# Varying a minibinder against a bacterial DUF2442 protein

The target is a bacterial DUF2442 domain-containing protein, or possibly one domain of it. Its binding site, built mostly from helices and loops, pairs a hydrophobic patch with a stretch rich in acidic side chains.

Target sequence: MNPRVKAVTPRDDYKLEITFTNGEVGLFDCSDLLSFGVFKEFQDIDYFKQARVENGTVVWPHEQDICPDTLYEDSQKIASPGHAERGSASDGQKARQRR

Starting binder, 75 residues: SLNLLRRVLRGVPAKKFSFVLEDFFVKNGIRDAELKMSVYEELSRLLREARKNGIDEESPEHKEAVIVSLIRILQ

Predicted starting complex, target first:
């Protein structure tokens, strides 16, 4: 099972910095959501910054949420707890090919 | 209606399905957490299975199979 969201810090650039339950930190970019449906409300940065953790995912006051597997799988990893893939870049590049 | 949701899903990349579903849930007042989680879990399972097996998630054949499964849960 993918890790769940443990903490979230919304940024001024419409990205979410997310700490997952396995200690990984990811950066999830919401910029493409700003033109879509109920997520258009995120254009108000003060509203976007009201993101909070609920039940292992990220939610907003007017009931928007994001699928927790989407948050984990589509986040760009920016820190791992005590382990770096040294030679590897291997899963990063291979994932780019597969999506 | 579910026919409209099906048409919208056919018109977007599979990587955007979870956002289309959330938009649909909010707009239709669907707040049942168990139902929503069942739909998200099925989506995630199918996309993960495709990746594991080297199947193109974005192929029309795969997208249609995913859409059928999601609509079945929502019926």
């Amino acid at each position: 099972m993918n890790p769940r969201v443990k903490a979230v810090t919304p940024r001024d650039d419409y990205k979410l910095e997310i700490t997952f339950t396995n200690g990984e930190v990811g950066l999830f970019d919401c910029s493409d959501l700003l033109s879509f449906g109920v997520f258009k409300e995120f254009q108000d940065i003060d509203y976007f910054k009201q993101a909070r953790v609920e039940n292992g995912t990220v939610v907003w006051p007017h009931e928007q949420d994001i699928c927790p597997d989407t948050l984990y799988e589509d986040s760009q990893k920016i820190a791992s707890p005590g382990h770096a893939e040294r030679g590897s870049a291997s899963d990063g590049q291979k994932a780019r090919q597969r999506r | 209606s579910l026919n409209l949701l099906r048409r919208v899903l056919r018109g977007v990349p599979a990587k955007k399905f979870s956002f289309v579903l959330e938009d649909f849930f909010v707009k239709n007042g669907i707040r049942d957490a168990e139902l929503k989680m069942s739909v998200y879990e099925e989506l995630s399972r199918l996309l993960r299975e495709a990746r594991k097996n080297g199947i193109d998630e974005e192929s029309p054949e795969h997208k249609e199979a995913v859409i059928v499964s999601l609509i079945r849960i929502l019926q």

The binder's second helix lies against target Phe36, Val38 and Phe39, while its third helix faces target Asp65, Asp69 and Glu73. Each mutant is made from the running best, initially this starting binder, and replaces it only if predicted to bind better. All structures and binding changes are computed, and none is confirmed by measurement.

## Asp23 to Phe

The binder bearing Asp23 to Phe is predicted to fall far short of the running best. On helix 2, Asp23 rests against target Phe36 and Val38 and hydrogen-bonds to the Val38 backbone. Phenylalanine cannot make that bond, which may be why the mutant has no reliable bound structure.

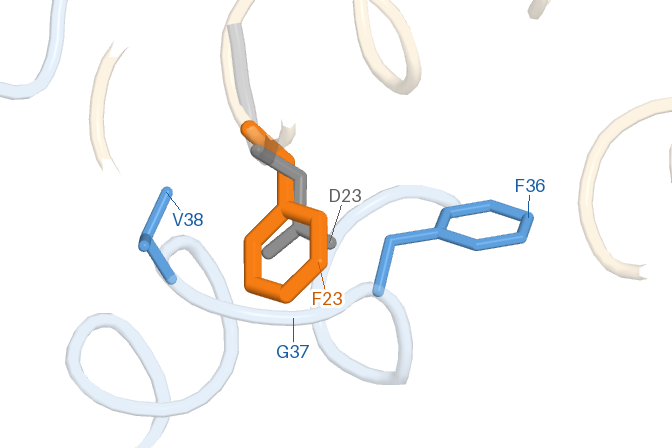
Binder Asp23 to Phe, with the old side chain in gray, the new one in orange, and target Phe36, Gly37 and Val38 in blue. Dashes in these pictures mark polar contacts in a single prediction; the description keeps to bonds found in a majority of the models.

## Glu22 to Trp

Against the running best, Glu22 to Trp is predicted to make a much poorer binder. Glu22, also on helix 2, touches target Phe39 and sits near the like charge of Asp65. Tryptophan removes that repulsion but may be too bulky, and the mutant cannot be placed with confidence.

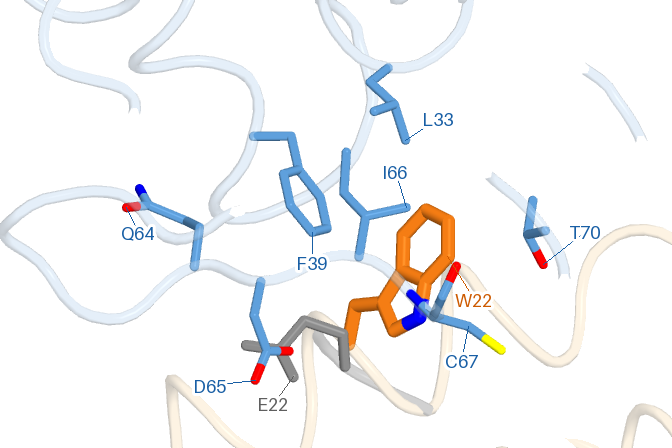
Binder Glu22 to Trp near target Phe39, Asp65 and Cys67.

## Phe19 to Ser, Arg31 to Lys and Glu61 to Arg

With Phe19 to Ser, Arg31 to Lys and Glu61 to Arg, predicted affinity comes out far behind the running best. Binder Phe19 nestles among target Phe28, Leu33, Phe36, Phe39 and Thr70. The binder's loop residue Arg31 pairs with target Glu63, while Glu61 on helix 4 has no lasting contact. No dependable complex emerges. Losing the aromatic ring is a plausible cause, though the replacements are not separated.

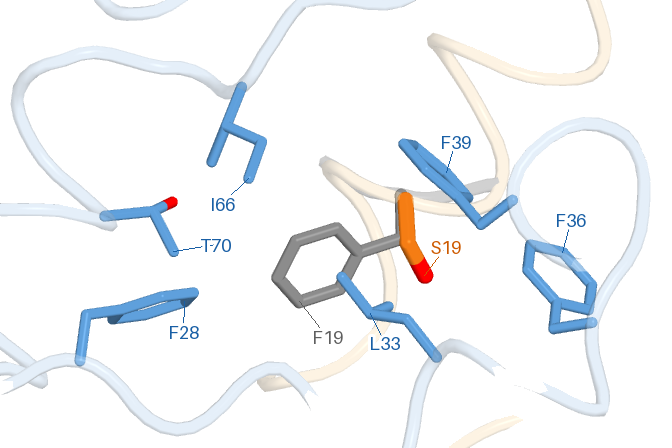
Binder Phe19 to Ser, overlaid on the earlier pose, among target Phe28, Leu33, Phe36 and Phe39.

## Arg48 to His

Our model estimates that Arg48 to His leaves binding about the same. From helix 3, arginine only grazes target Asn2, Asp69 and Glu73, so little seems lost when histidine makes no steady contact. Arg48 stays.

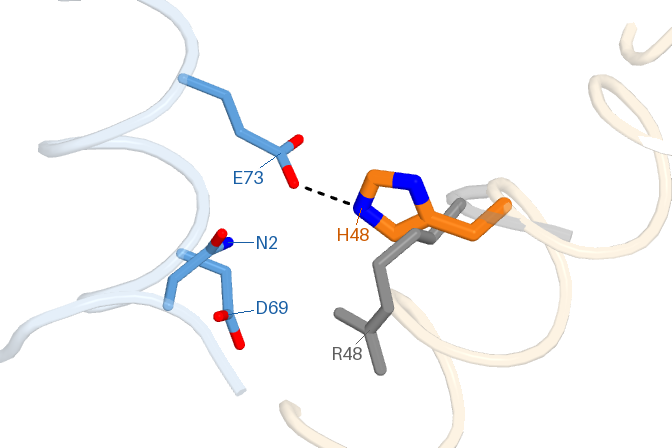
Binder Arg48 to His beside target Asn2, Asp69 and Glu73.

## Lys27 to Tyr, Ser44 to Trp and Glu57 to His

For this binder, combining Lys27 to Tyr, Ser44 to Trp and Glu57 to His is predicted to hinder binding. Position 27 touches target Val38 either way, and loop position 57 remains out of contact. On helix 3, Trp44 trades serine's hydrogen bond to target Asp69 for one to Thr70 and spreads across to Glu73. The broader contact does not explain the setback.

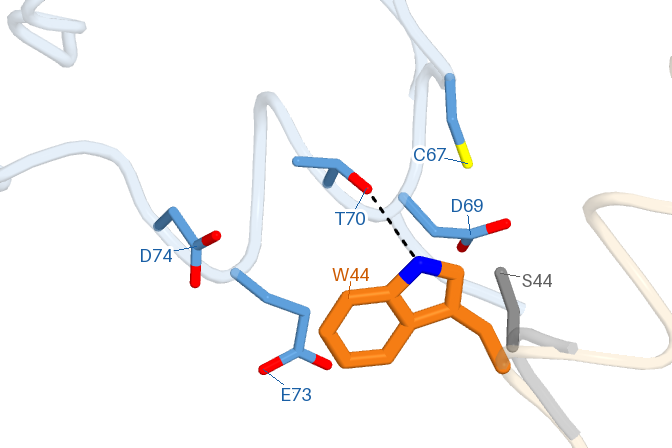
Binder Ser44 to Trp near target Asp69, Thr70 and Glu73.

## Phe19 to Val

As a result of Phe19 to Val, predicted affinity drops sharply. Valine is hydrophobic but probably too short to fill the ring's place among the target's phenylalanines, and its branched shape suits a helix less well. The bound arrangement is uncertain.

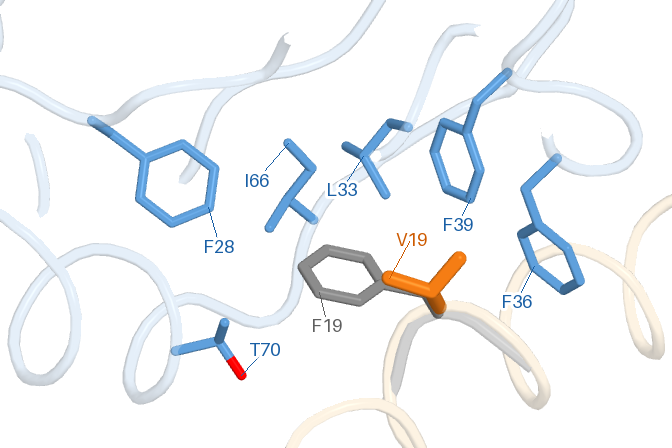
Binder Phe19 to Val, overlaid on the earlier pose, with target Phe28, Leu33, Phe36 and Phe39.

## Ser44 to Gly

The binder bearing Ser44 to Gly is predicted to outperform the running best, and takes its place. Glycine gives up the hydrogen bond to target Asp69, but binder Arg48 gains a salt bridge to that residue and binder Glu22 meets target Cys67. Removing the side chain may let its neighbours settle more favorably.

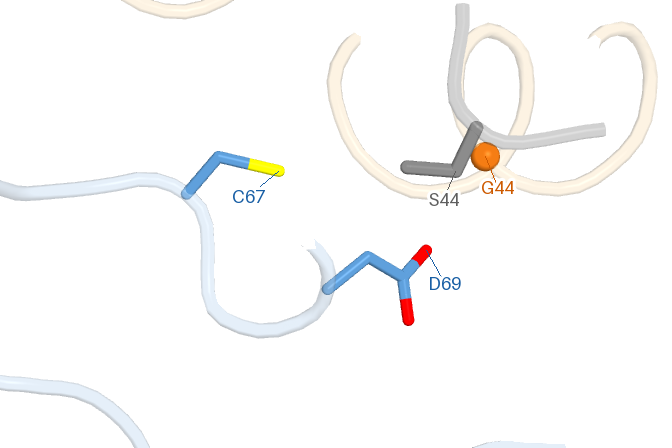
Binder Ser44 to Gly beside target Cys67 and Asp69.

## Asp23 to Glu, Val26 to Met and Gly44 to Leu

Against the running best, Asp23 to Glu, Val26 to Met and Gly44 to Leu together are predicted to give a far weaker binder. Beforehand, binder Asp23 and Val26 both touch target Val38, and Gly44 skims target Asp69. Every replacement adds size, so crowding is possible, but without a trustworthy complex none can be singled out.

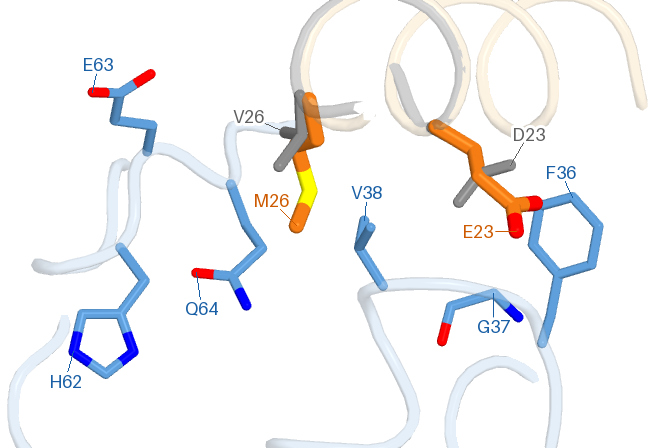
Binder Asp23 to Glu and Val26 to Met, overlaid on the earlier pose, near target Phe36, Val38 and Gln64.

## Glu41 to His

The computed affinity of the Glu41 to His mutant comes out behind the running best. Glu41, on helix 3, forms a salt bridge with target Arg4, whereas histidine finds no steady partner. That is the visible difference, though it need not be the cause.

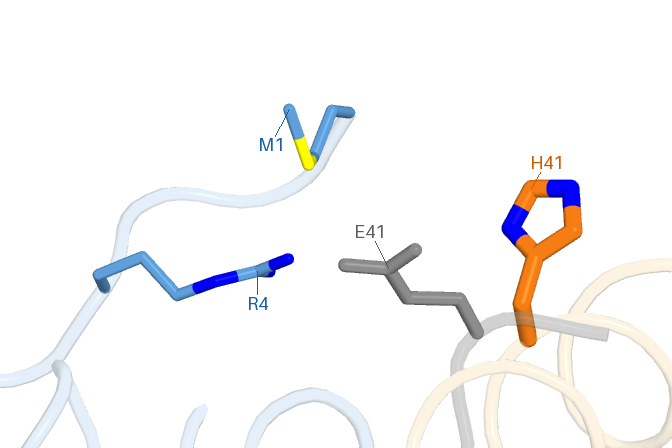
Binder Glu41 to His near target Met1 and Arg4.

## Lys36 to Arg

Our model estimates that Lys36 to Arg greatly boosts binding, making this mutant the running best. On helix 3, arginine keeps lysine's salt bridge to target Asp65, lies against that residue and adds a hydrogen bond to the backbone of target Glu63. Its broad guanidinium group can serve several acceptors at once, which likely suits this acidic loop. Binder Glu22 also loses its close like-charge approach to target Asp65, along with its packing against Cys67.

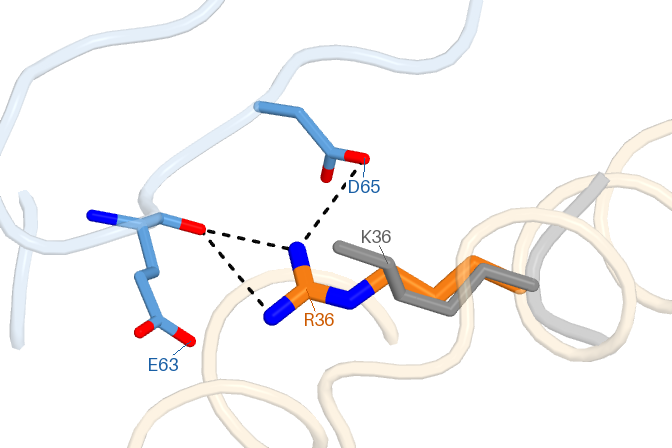
Binder Lys36 to Arg with target Glu63 and Asp65.

## Tyr40 to Phe

For this binder, Tyr40 to Phe is predicted to hinder binding severely. Tyr40, on helix 3, hydrogen-bonds to target Asp65 and leans on Asp65, Cys67 and Pro68. Phenylalanine retains only Cys67, binder Arg36 stops packing against target Asp65, and contacts along helix 2 shift. Since only a hydroxyl is removed, its bond probably helps organize this region.

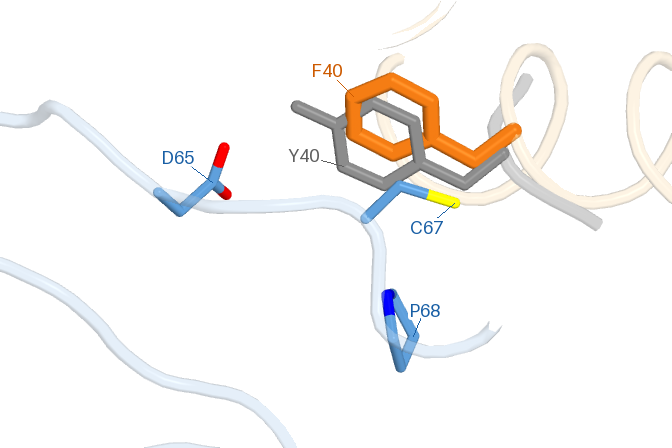
Binder Tyr40 to Phe beside target Asp65, Cys67 and Pro68.

## Glu41 to Ser

After Glu41 to Ser, predicted affinity holds. Serine hardly reaches target Arg4, so the salt bridge appears dispensable, and its loss alone cannot explain the histidine result. The running best keeps Glu41.

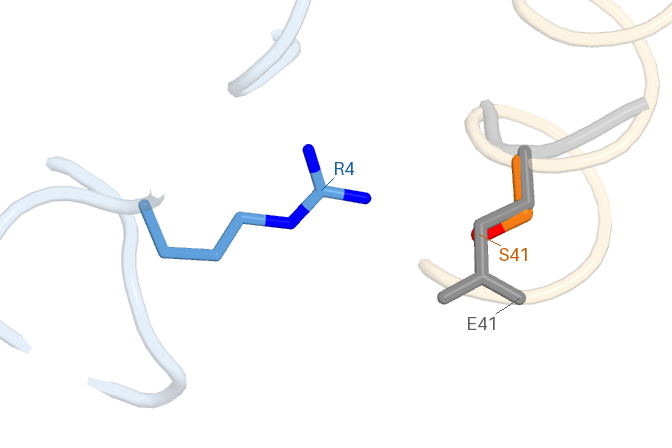
Binder Glu41 to Ser next to target Arg4.

## Glu22 to Gly, Gly44 to Ser and Leu46 to Met

The binder bearing Glu22 to Gly, Gly44 to Ser and Leu46 to Met is predicted to outperform the running best, and all three carry forward. Gly22 gives up close contact with target Phe39, Asp65 and Ile66, plus a hydrogen bond to the Cys67 backbone. Ser44 regains its bond to target Asp69, position 46 stays off the interface, and binder Arg36 adds a salt bridge to target Glu63. Removing a negative charge beside the acidic loop may help, but no mutant isolates that effect.

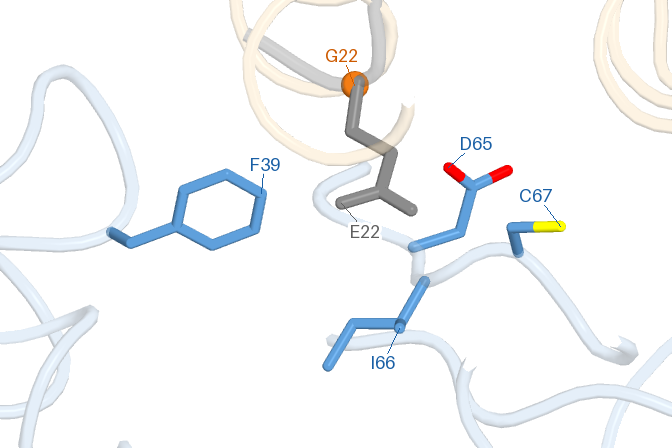
Binder Glu22 to Gly near target Phe39, Asp65, Ile66 and Cys67.

## Arg48 to Lys

Against the running best, Arg48 to Lys is predicted to leave binding essentially unchanged. A salt bridge to target Asp69 gives way to a hydrogen bond with target Asn2, apparently a fair exchange. Arg48 is retained.

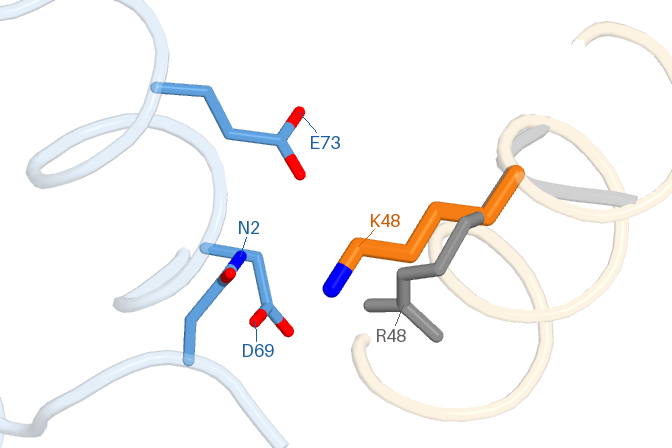
Binder Arg48 to Lys with target Asn2, Asp69 and Glu73.

## Met37 to Asn

The modelled affinity of the Met37 to Asn mutant comes out about even with the running best. Methionine, on helix 3, touches target Pro68 and asparagine does not, suggesting that this contact contributes little. Met37 stays.

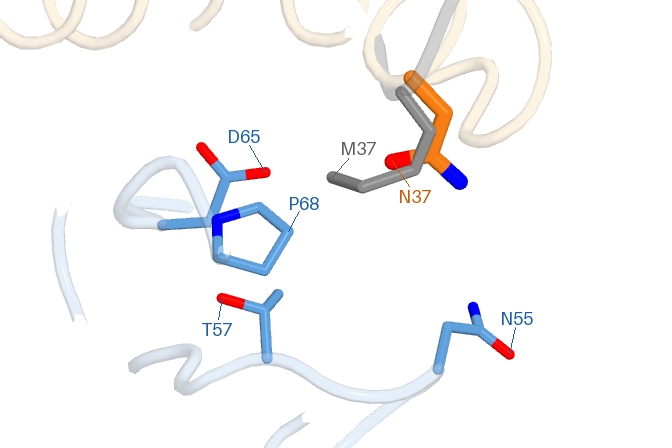
Binder Met37 to Asn near target Asn55, Thr57 and Pro68.

## Ser44 to Asp

Our model estimates that Ser44 to Asp makes little difference to binding. Aspartate loses the hydrogen bond to target Asp69 and brings like charge near Asp69 and Glu73, while binder Arg48 loses its salt bridge. These unfavorable-looking changes do not account for the even result. Ser44 remains.

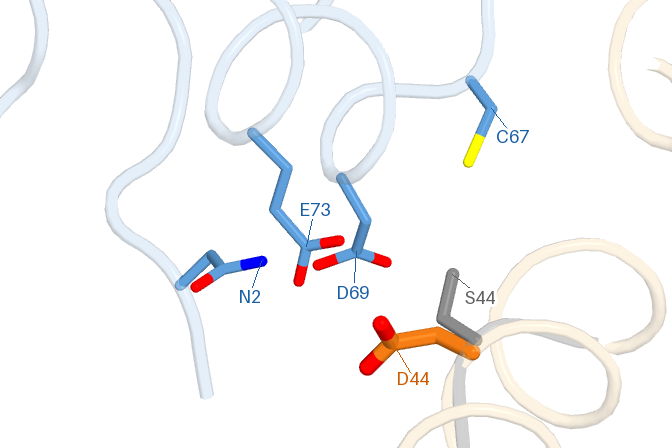
Binder Ser44 to Asp beside target Asp69 and Glu73.

## Asp23 to Ser, Tyr40 to Gln and Glu41 to Ile

For this binder, Asp23 to Ser, Tyr40 to Gln and Glu41 to Ile are together expected to hinder binding. Ser23 preserves the bond to the target's Val38 backbone but leaves Phe36. Gln40 touches target Cys67 without bonding to Asp65, and Ile41 only brushes target Arg4. Binder Ser18 also loses its hydrogen bond to target Thr70. The earlier Phe40 result makes the missing tyrosine a reasonable suspect, though the others may contribute.

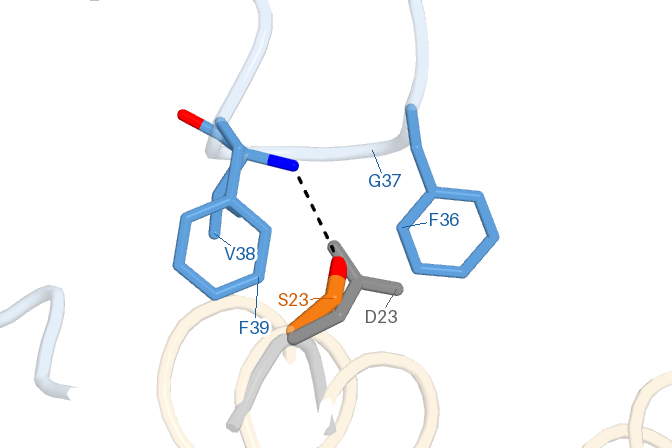
Binder Asp23 to Ser near target Phe36, Val38 and Phe39.

## Val26 to Tyr

As a result of Val26 to Tyr, predicted affinity falls steeply, so valine stays. On helix 2, valine sits against target Val38 and Gln64. Tyrosine exchanges Gln64 for His62, while binder Arg36 loses its salt bridge to target Glu63 and its packing against Asp65. The large ring may disturb that network.

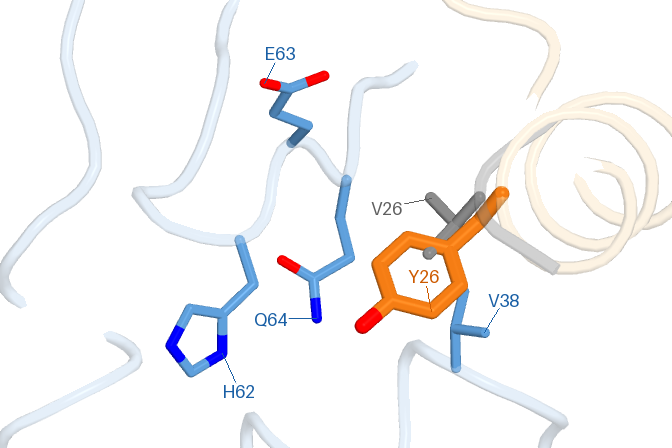
Binder Val26 to Tyr with target Val38, His62, Glu63 and Gln64.

## The best design and what the target wants

The best design overall differs from the start by Glu22 to Gly, Lys36 to Arg and Leu46 to Met, with position 44 back at serine. It is predicted to bind far better than the start, with a confidently modelled interface.

Final sequence: SLNLLRRVLRGVPAKKFSFVLGDFFVKNGIRDAELRMSVYEELSRMLREARKNGIDEESPEHKEAVIVSLIRILQ

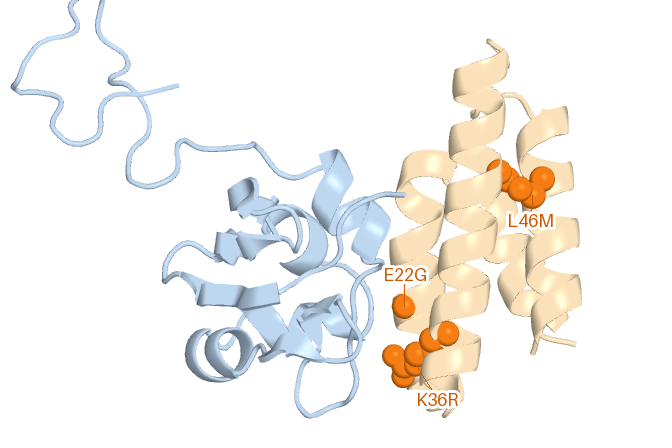
The final complex, with the target in pale blue, the binder in pale orange and side chains that differ from the start as orange spheres.

On binder helix 2, the predictions favor a large aromatic, Phe19, in the target's hydrophobic patch, and a short hydrogen-bond acceptor, Asp23, at the target's Val38 backbone. On helix 3, they favor Arg36 against target Glu63 and Asp65, with Tyr40 offering its hydroxyl to Asp65. Binder positions 37 and 48 tolerate the replacements tried, and position 41 accepts serine better than histidine. Position 44 accommodates glycine, serine or aspartate, while larger residues there appear only in poorer combined mutants.

The predictions also favor compact residues at binder positions 22 and 26, although glycine at 22 is only tested alongside other replacements. They argue against shrinking Phe19, removing the Tyr40 hydroxyl, or placing bulky rings at positions 22, 23 and 26.